# Fitting a minibinder to a nucleotidyl transferase domain

How can a small protein cover exposed hydrocarbon while also satisfying the charged groups beside it? This site on a polymerase nucleotidyl transferase domain-containing protein from Desulfovibrionaceae poses that problem, with a leucine- and alanine-rich helical surface bordered by acidic and basic side chains.

Target sequence: MTATTQTKHPPAGLEALATQIRPVLERYGVVSASVFGSLARGEERPESDVDLLVEFDANATLLTLAGLEAELCRELGREVDVVTPRGLKKMIRPQVMAEQVRIYG

Starting minibinder, 73 residues: PIYILGNLNFRRLRVILSEENAEVRIDKEFRRIAREMGVSEERIIRLLRKAADDAEVSTKDGDLIVRIRKRLQ

Predicted structure:
């Protein structure tokens, strides 16, 4: 925390997204979630993929992540890409960490 | 263990490790459970490929075998 003690508020479009998917995130044991990529940069188009950086609790498995992706795709009617912090490729990690917008947790 | 997807638990996958490669075996039982959860085989394979730079998918005795270059750990 640098300038404030509060969570960064997402843009209005991201708040609606966050509200819609919150129940799904809770069911899958998500500890925190952020948007990155085109949504985080404000470059989204209706057909754009949704890129999520997700931290799971210790019980998560490959099926947990895959199930979350599948359910979010159904919920949003859009492609959803779920990545964990350890799953981020080294070359893009700094950019993702800098641009991400927290939407859950 | 494979670090493809971060700290995810791989209890339901059979993983064979060598010095530079990991082999992930996706058996019939795992695929059945995935289907019950609404998770396609294609989604599983895509996730494994996304986490690795060099991934090969093949079949052996009806199982899917994914060989990947291991990111040490």
């Amino acid at each position: 925390m640098t300038a404030t003690t509060q969570t960064k508020h997402p843009p209005a479009g991201l708040e609606a997204l966050a509200t819609q998917i919150r129940p799904v995130l809770e069911r899958y044991g998500v500890v925190s979630a952020s948007v990155f990529g085109s949504l985080a940069r404000g470059e989204e188009r209706p057909e754009s993929d949704v890129d999520l950086l997700v931290e799971f609790d210790a019980n998560a498995t490959l099926l947990t992540l895959a199930g979350l992706e599948a359910e979010l795709c159904r919920e949003l009617g859009r492609e959803v890409d779920v990545v964990t912090p350890r799953g981020l490729k080294k070359m893009i990690r700094p950019q993702v960490m800098a641009e991400q917008v927290r939407i859950y947790g | 263990p494979i670090y493809i997807l971060g700290n995810l638990n791989f209890r339901r996958l059979r993983v064979i490790l060598s010095e530079e490669n990991a082999e992930v075996r996706i058996d019939k039982e795992f695929r059945r459970i995935a289907r019950e959860m609404g998770v396609s085989e294609e989604r599983i394979i895509r996730l494994l490929r996304k986490a690795a730079d060099d991934a090969e998918v093949s079949t052996k005795d009806g199982d899917l075998i994914v060989r990947i270059r291991k990111r040490l750990q």

None of these binders has been made or assayed, so all structures and binding effects are predictions. Each variant alters the binder and is compared with the current lead, initially the starting design.

## L to F at position 47

L47, in the binder's third helix, rests against target L62, L65 and A66. With phenylalanine here, predicted affinity decreases, and leucine stays. The variant has no reliable modelled placement, so contacts cannot explain the loss.

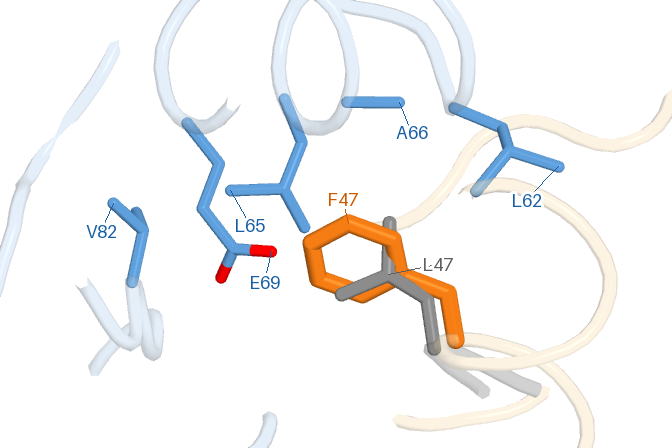
L to F at position 47, with the old side chain gray, the new one orange and target residues, including L62, L65 and A66, blue. These views use one predicted model apiece and draw its polar contacts as dashes; the text follows the consensus of the predictions, so the two can differ.

## L to F at position 5 and K to M at position 50

Binder L5 touches target L62 and makes a backbone hydrogen bond to target T84, while binder K50 forms a salt bridge with target D81. The pair brings a large predicted loss and is discarded. No dependable complex emerges. Methionine cannot keep the salt bridge, but either replacement could be responsible.

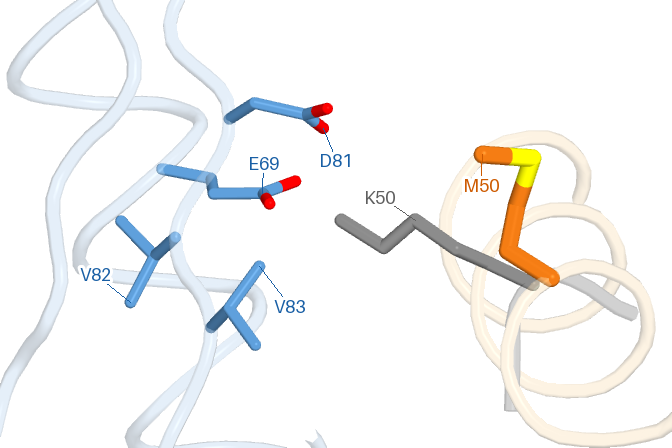
K to M at position 50, overlaid on the earlier pose near target E69 and D81.

## V to Y at position 39 and R to T at position 67

V39, in a binder loop, lies against target A66, whereas R67, in the binder's fourth strand, has no lasting target contact. Predicted affinity decreases sharply, and neither replacement is kept. The binding geometry is uncertain. Tyrosine may be too bulky for the loop site, although its effect is not isolated.

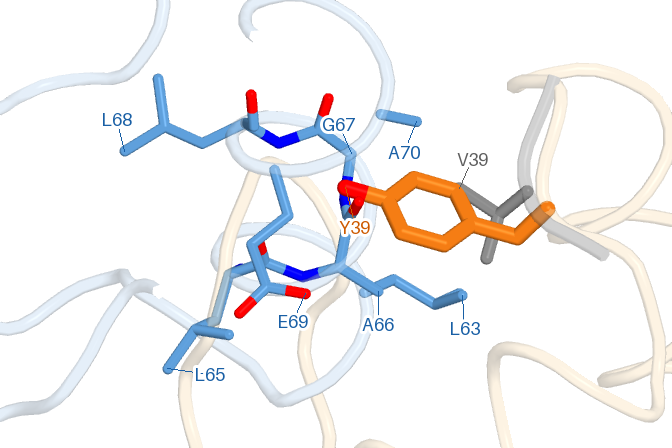
V to Y at position 39, overlaid on the earlier pose near target L63, A66 and A70.

## K to R at position 50

K50 reaches from the binder's third helix to target D81. Arginine is predicted to be harmless but no better, so lysine remains. R50 keeps that salt bridge, adds one to target E69 and forms a backbone hydrogen bond with target K89. Either positive side chain seems adequate for this acidic patch.

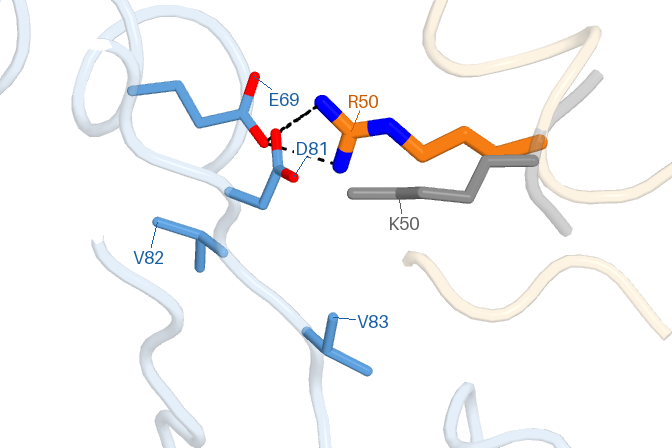
K to R at position 50 beside target E69, D81 and V82.

## R to E at position 14

R14, in the binder's first helix, has no consistent partner on the target. Glutamate gives a predicted gain, and this variant becomes the current lead.

E14 lies against target R86 and forms a salt bridge with it, plausibly turning repulsion into attraction. Other contacts adjust too. Binder F10 now meets target F56 and A60, with a backbone hydrogen bond to the latter, while binder I44 leaves target L62 and binder R46 loses its bridge to target D81.

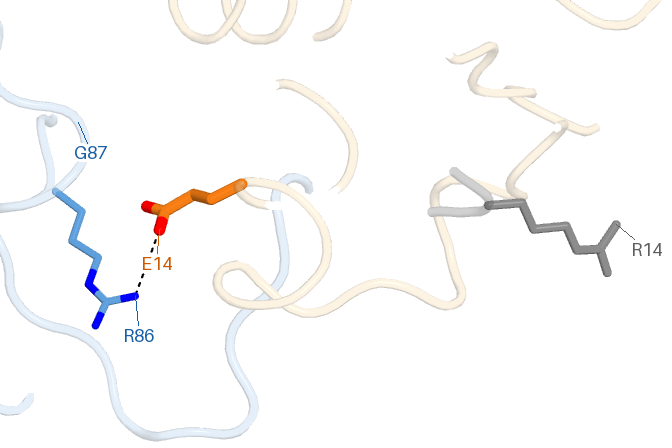
R to E at position 14 near target R86 and G87, with the old binder overlaid on the new pose.

## E to A at position 14 and R to M at position 43

Binder E14 pairs with target R86. R43, in the binder's third helix, lies along target A66, E69 and A70, forming a salt bridge with E69. The combination is predicted to be very harmful and is dropped. No trustworthy arrangement results. Removing both charges probably matters, though their shares cannot be separated.

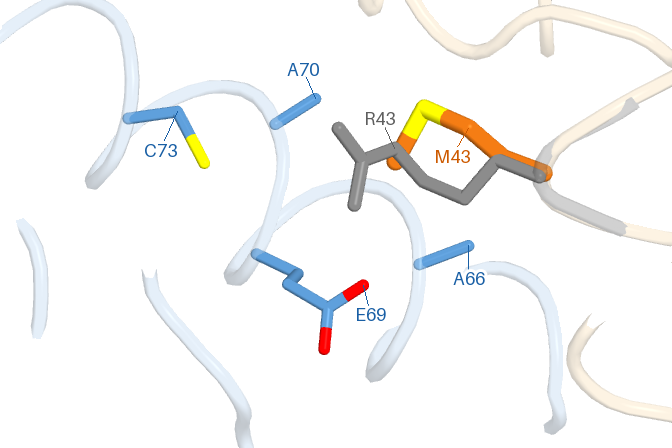
R to M at position 43 beside target A66, E69 and A70.

## L to W at position 47

Binder L47 covers target L62, L65 and A66. Tryptophan leaves predicted affinity about the same, and the current lead stands. W47 retains target L62 and L65 but loses A66. Binder F10 and E14 pick up target T84, while F10 releases target F56. Since this larger ring is tolerated, size alone is unlikely to explain the phenylalanine result.

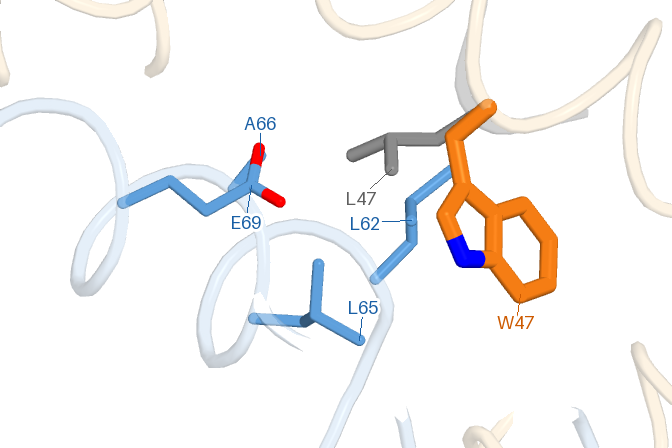
L to W at position 47 beside target L62, L65 and A66.

## E to T at position 14

Binder E14 offers target R86 both packing and an opposite charge. Threonine produces a predicted loss, so glutamate stays. T14 makes no persistent contact, and binder F10 loses target F56, L62 and its backbone bond to A60. The short, branched side chain probably cannot reach target R86.

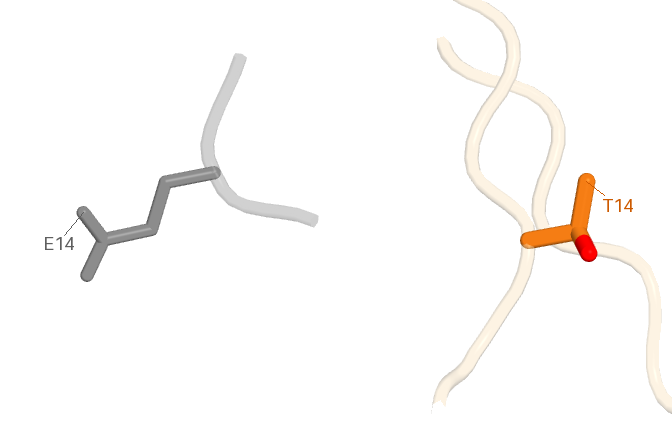
E to T at position 14, with the old binder overlaid on the new pose.

## A to L at position 34 and V to N at position 39

A34, in the binder's second helix, grazes target L63, and binder V39 contacts target L63 and A66 in the current lead. A large predicted loss follows, and both replacements are rejected. The binder cannot be placed with confidence. Leucine may crowd the interface, or asparagine's polar amide may suit the nonpolar surface poorly.

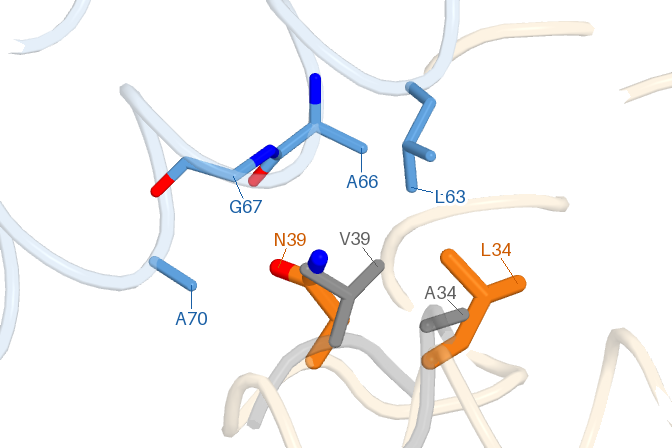
A to L at position 34 and V to N at position 39 near target L63 and A66.

## V to F at position 39

Here binder V39, against target L63 and A66, is replaced alone. Predicted affinity decreases greatly, and valine is retained. No convincing pose is found. Because phenylalanine is also hydrophobic, the likely difficulty is size or shape, consistent with the tyrosine variant.

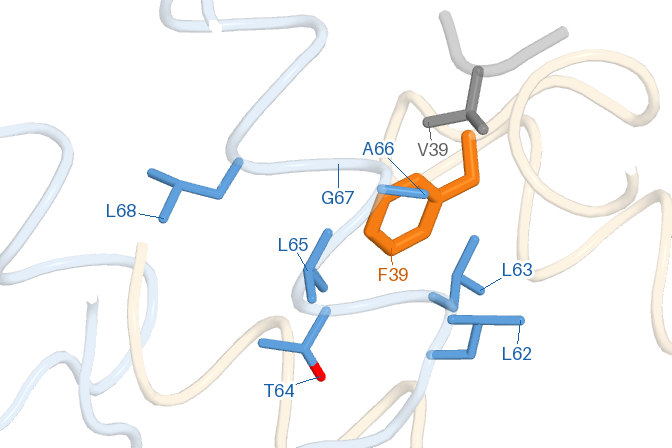
V to F at position 39, overlaid on the earlier pose near target L63, A66 and G67.

## E to Y at position 14

Binder E14 is the salt-bridge partner of target R86. Tyrosine is predicted to be roughly neutral and is not adopted. Y14 lies against target R86 and G87 and hydrogen-bonds to target T84, which binder F10 now touches too. Packing and hydrogen bonding can apparently substitute for the charge pair.

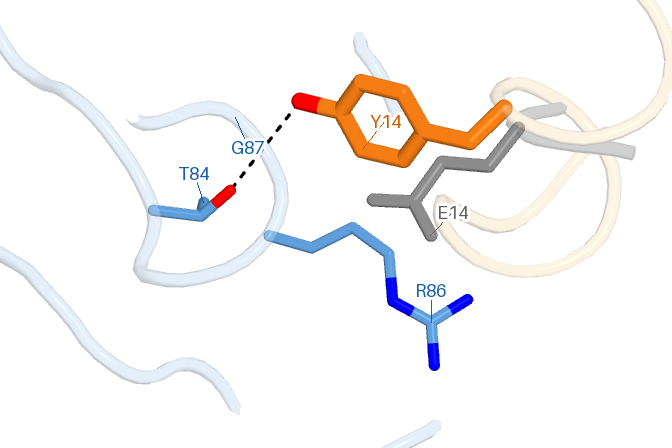
E to Y at position 14 beside target T84, R86 and G87.

## F to Y at position 10

F10, in the binder's first helix, nestles among target F56, A60, T61, L62 and L65, with a backbone hydrogen bond to A60. Predicted affinity increases with tyrosine, making this the current lead.

Y10 trades target F56 for T84 and keeps the other contacts. Binder E14 gains a hydrogen bond to target T84 but loses its salt bridge, and binder M37 loses a backbone bond to target R74. The hydroxyl may suit the polar edge near target T84 while the ring still covers the leucines.

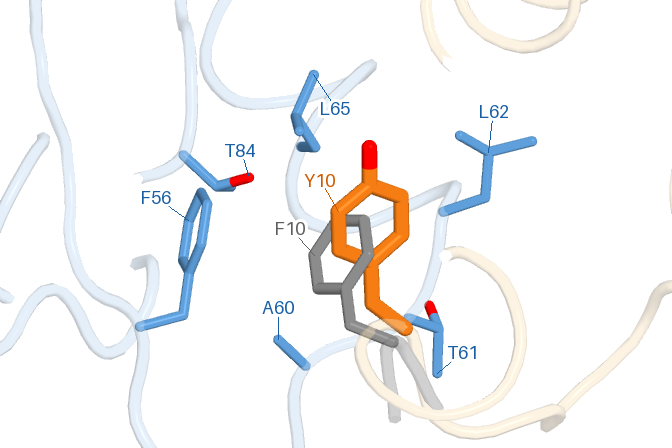
F to Y at position 10 among target F56, A60, L62, L65 and T84.

## L to M at position 8 and F to Q at position 30

Binder loop residue L8 now only brushes target A60, T61 and L62, while F30, in the binder's second helix, presses on target L63. Together the replacements are predicted to be helpful, and both enter the current lead.

M8 remains peripheral, and Q30 scarcely reaches target L63. Binder I44 now contacts that leucine, binder M37 regains its bond to target R74, and binder L47 loses target L62. The helices may settle differently, but neither replacement can be credited alone.

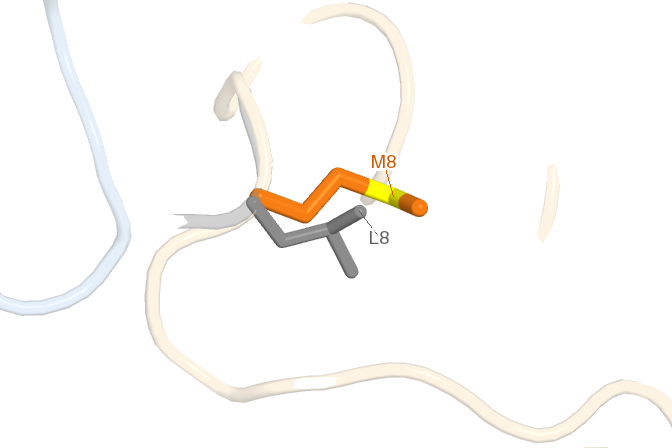
L to M at position 8 of the binder.

## N to L at position 9

Binder loop residue N9 hydrogen-bonds to the backbone of target A58. Leucine is predicted to be very harmful, so asparagine stays. The binder shifts: L9 makes backbone bonds with target T61 and L63, and binder Y10 leaves target A60 and T61 and meets L63. The asparagine amide probably helps hold this segment in register.

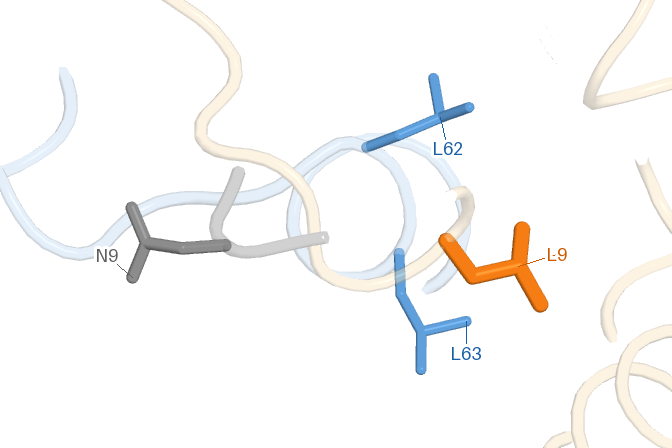
N to L at position 9 near target L62 and L63, with the old binder overlaid on the new pose.

## Y to H at position 10 and E to M at position 14

Binder Y10 contacts target A60, T61, L62, L65 and T84. Binder E14 touches target R86 and hydrogen-bonds to target T84 and the G87 backbone. The predicted loss is large, and the current lead is unchanged.

H10 misses target L62, and M14 keeps target R86 but lacks the hydrogen bonds. Either deficit may contribute, apparently outweighing new contacts from binder L5 and L47 to target L62.

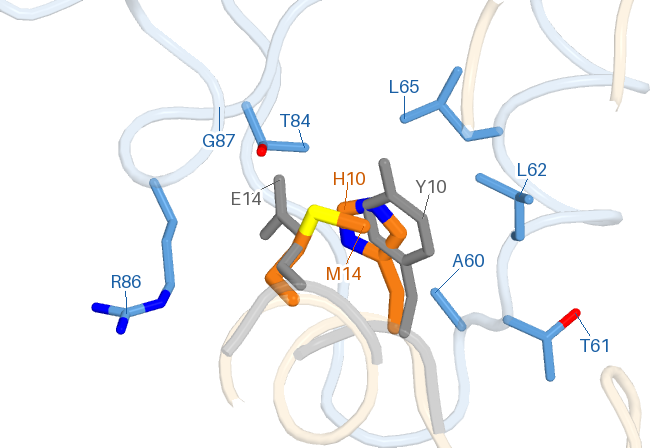
Y to H at position 10 and E to M at position 14 near target L62, T84, R86 and G87.

## E to R at position 14 and R to K at position 43

Binder E14 engages target T84, R86 and G87, while binder R43 spans target A66 and A70 and pairs with E69. Predicted affinity decreases steeply, and the pair is set aside. The modelled complex is unreliable. Arginine may repel target R86, and lysine may not reproduce arginine's packing at position 43, but the effects are entangled.

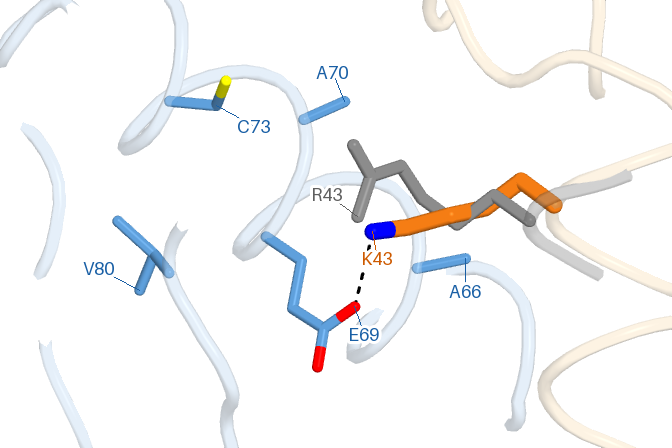
R to K at position 43 beside target A66, E69 and A70.

## The resulting design and the target's preferences

The best design carries L to M at position 8, F to Y at position 10, R to E at position 14 and F to Q at position 30. It shows a large predicted gain over the start and a confidently modelled interface.

Final sequence: PIYILGNMNYRRLEVILSEENAEVRIDKEQRRIAREMGVSEERIIRLLRKAADDAEVSTKDGDLIVRIRKRLQ

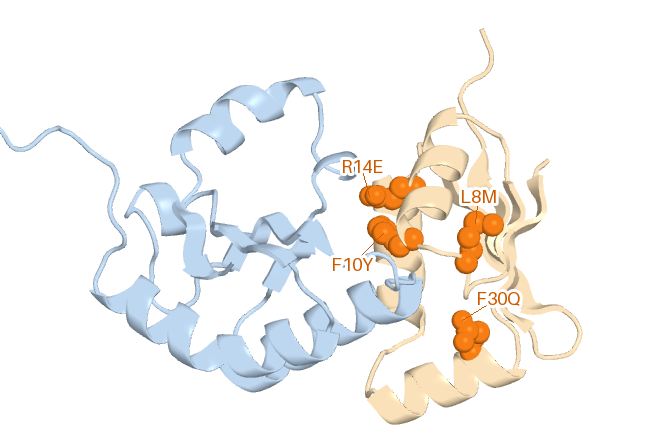
The final complex, with the target pale blue, the binder pale orange and side chains that differ from the start as orange spheres.

The predictions favor nonpolar cover for target L62, L63, L65 and A66, supplied by binder Y10, I33, M37, V39, I44, L47 and L48. Tyrosine is preferred at binder position 10 and compact valine at 39, while 47 accepts leucine or tryptophan.

Around this center, they favor asparagine at binder position 9 for the target backbone, and glutamate or tyrosine at 14 to reach target T84, R86 and G87. Binder R43, R46 and either lysine or arginine at 50 complement target E69 and D81.

Single replacements predicted to be harmful are leucine at 9, threonine at 14 and phenylalanine at 39 or 47, and arginine at 14 is also disfavored. Replacing binder R43 or removing the charge at 50 looks risky, although that evidence comes only from paired replacements.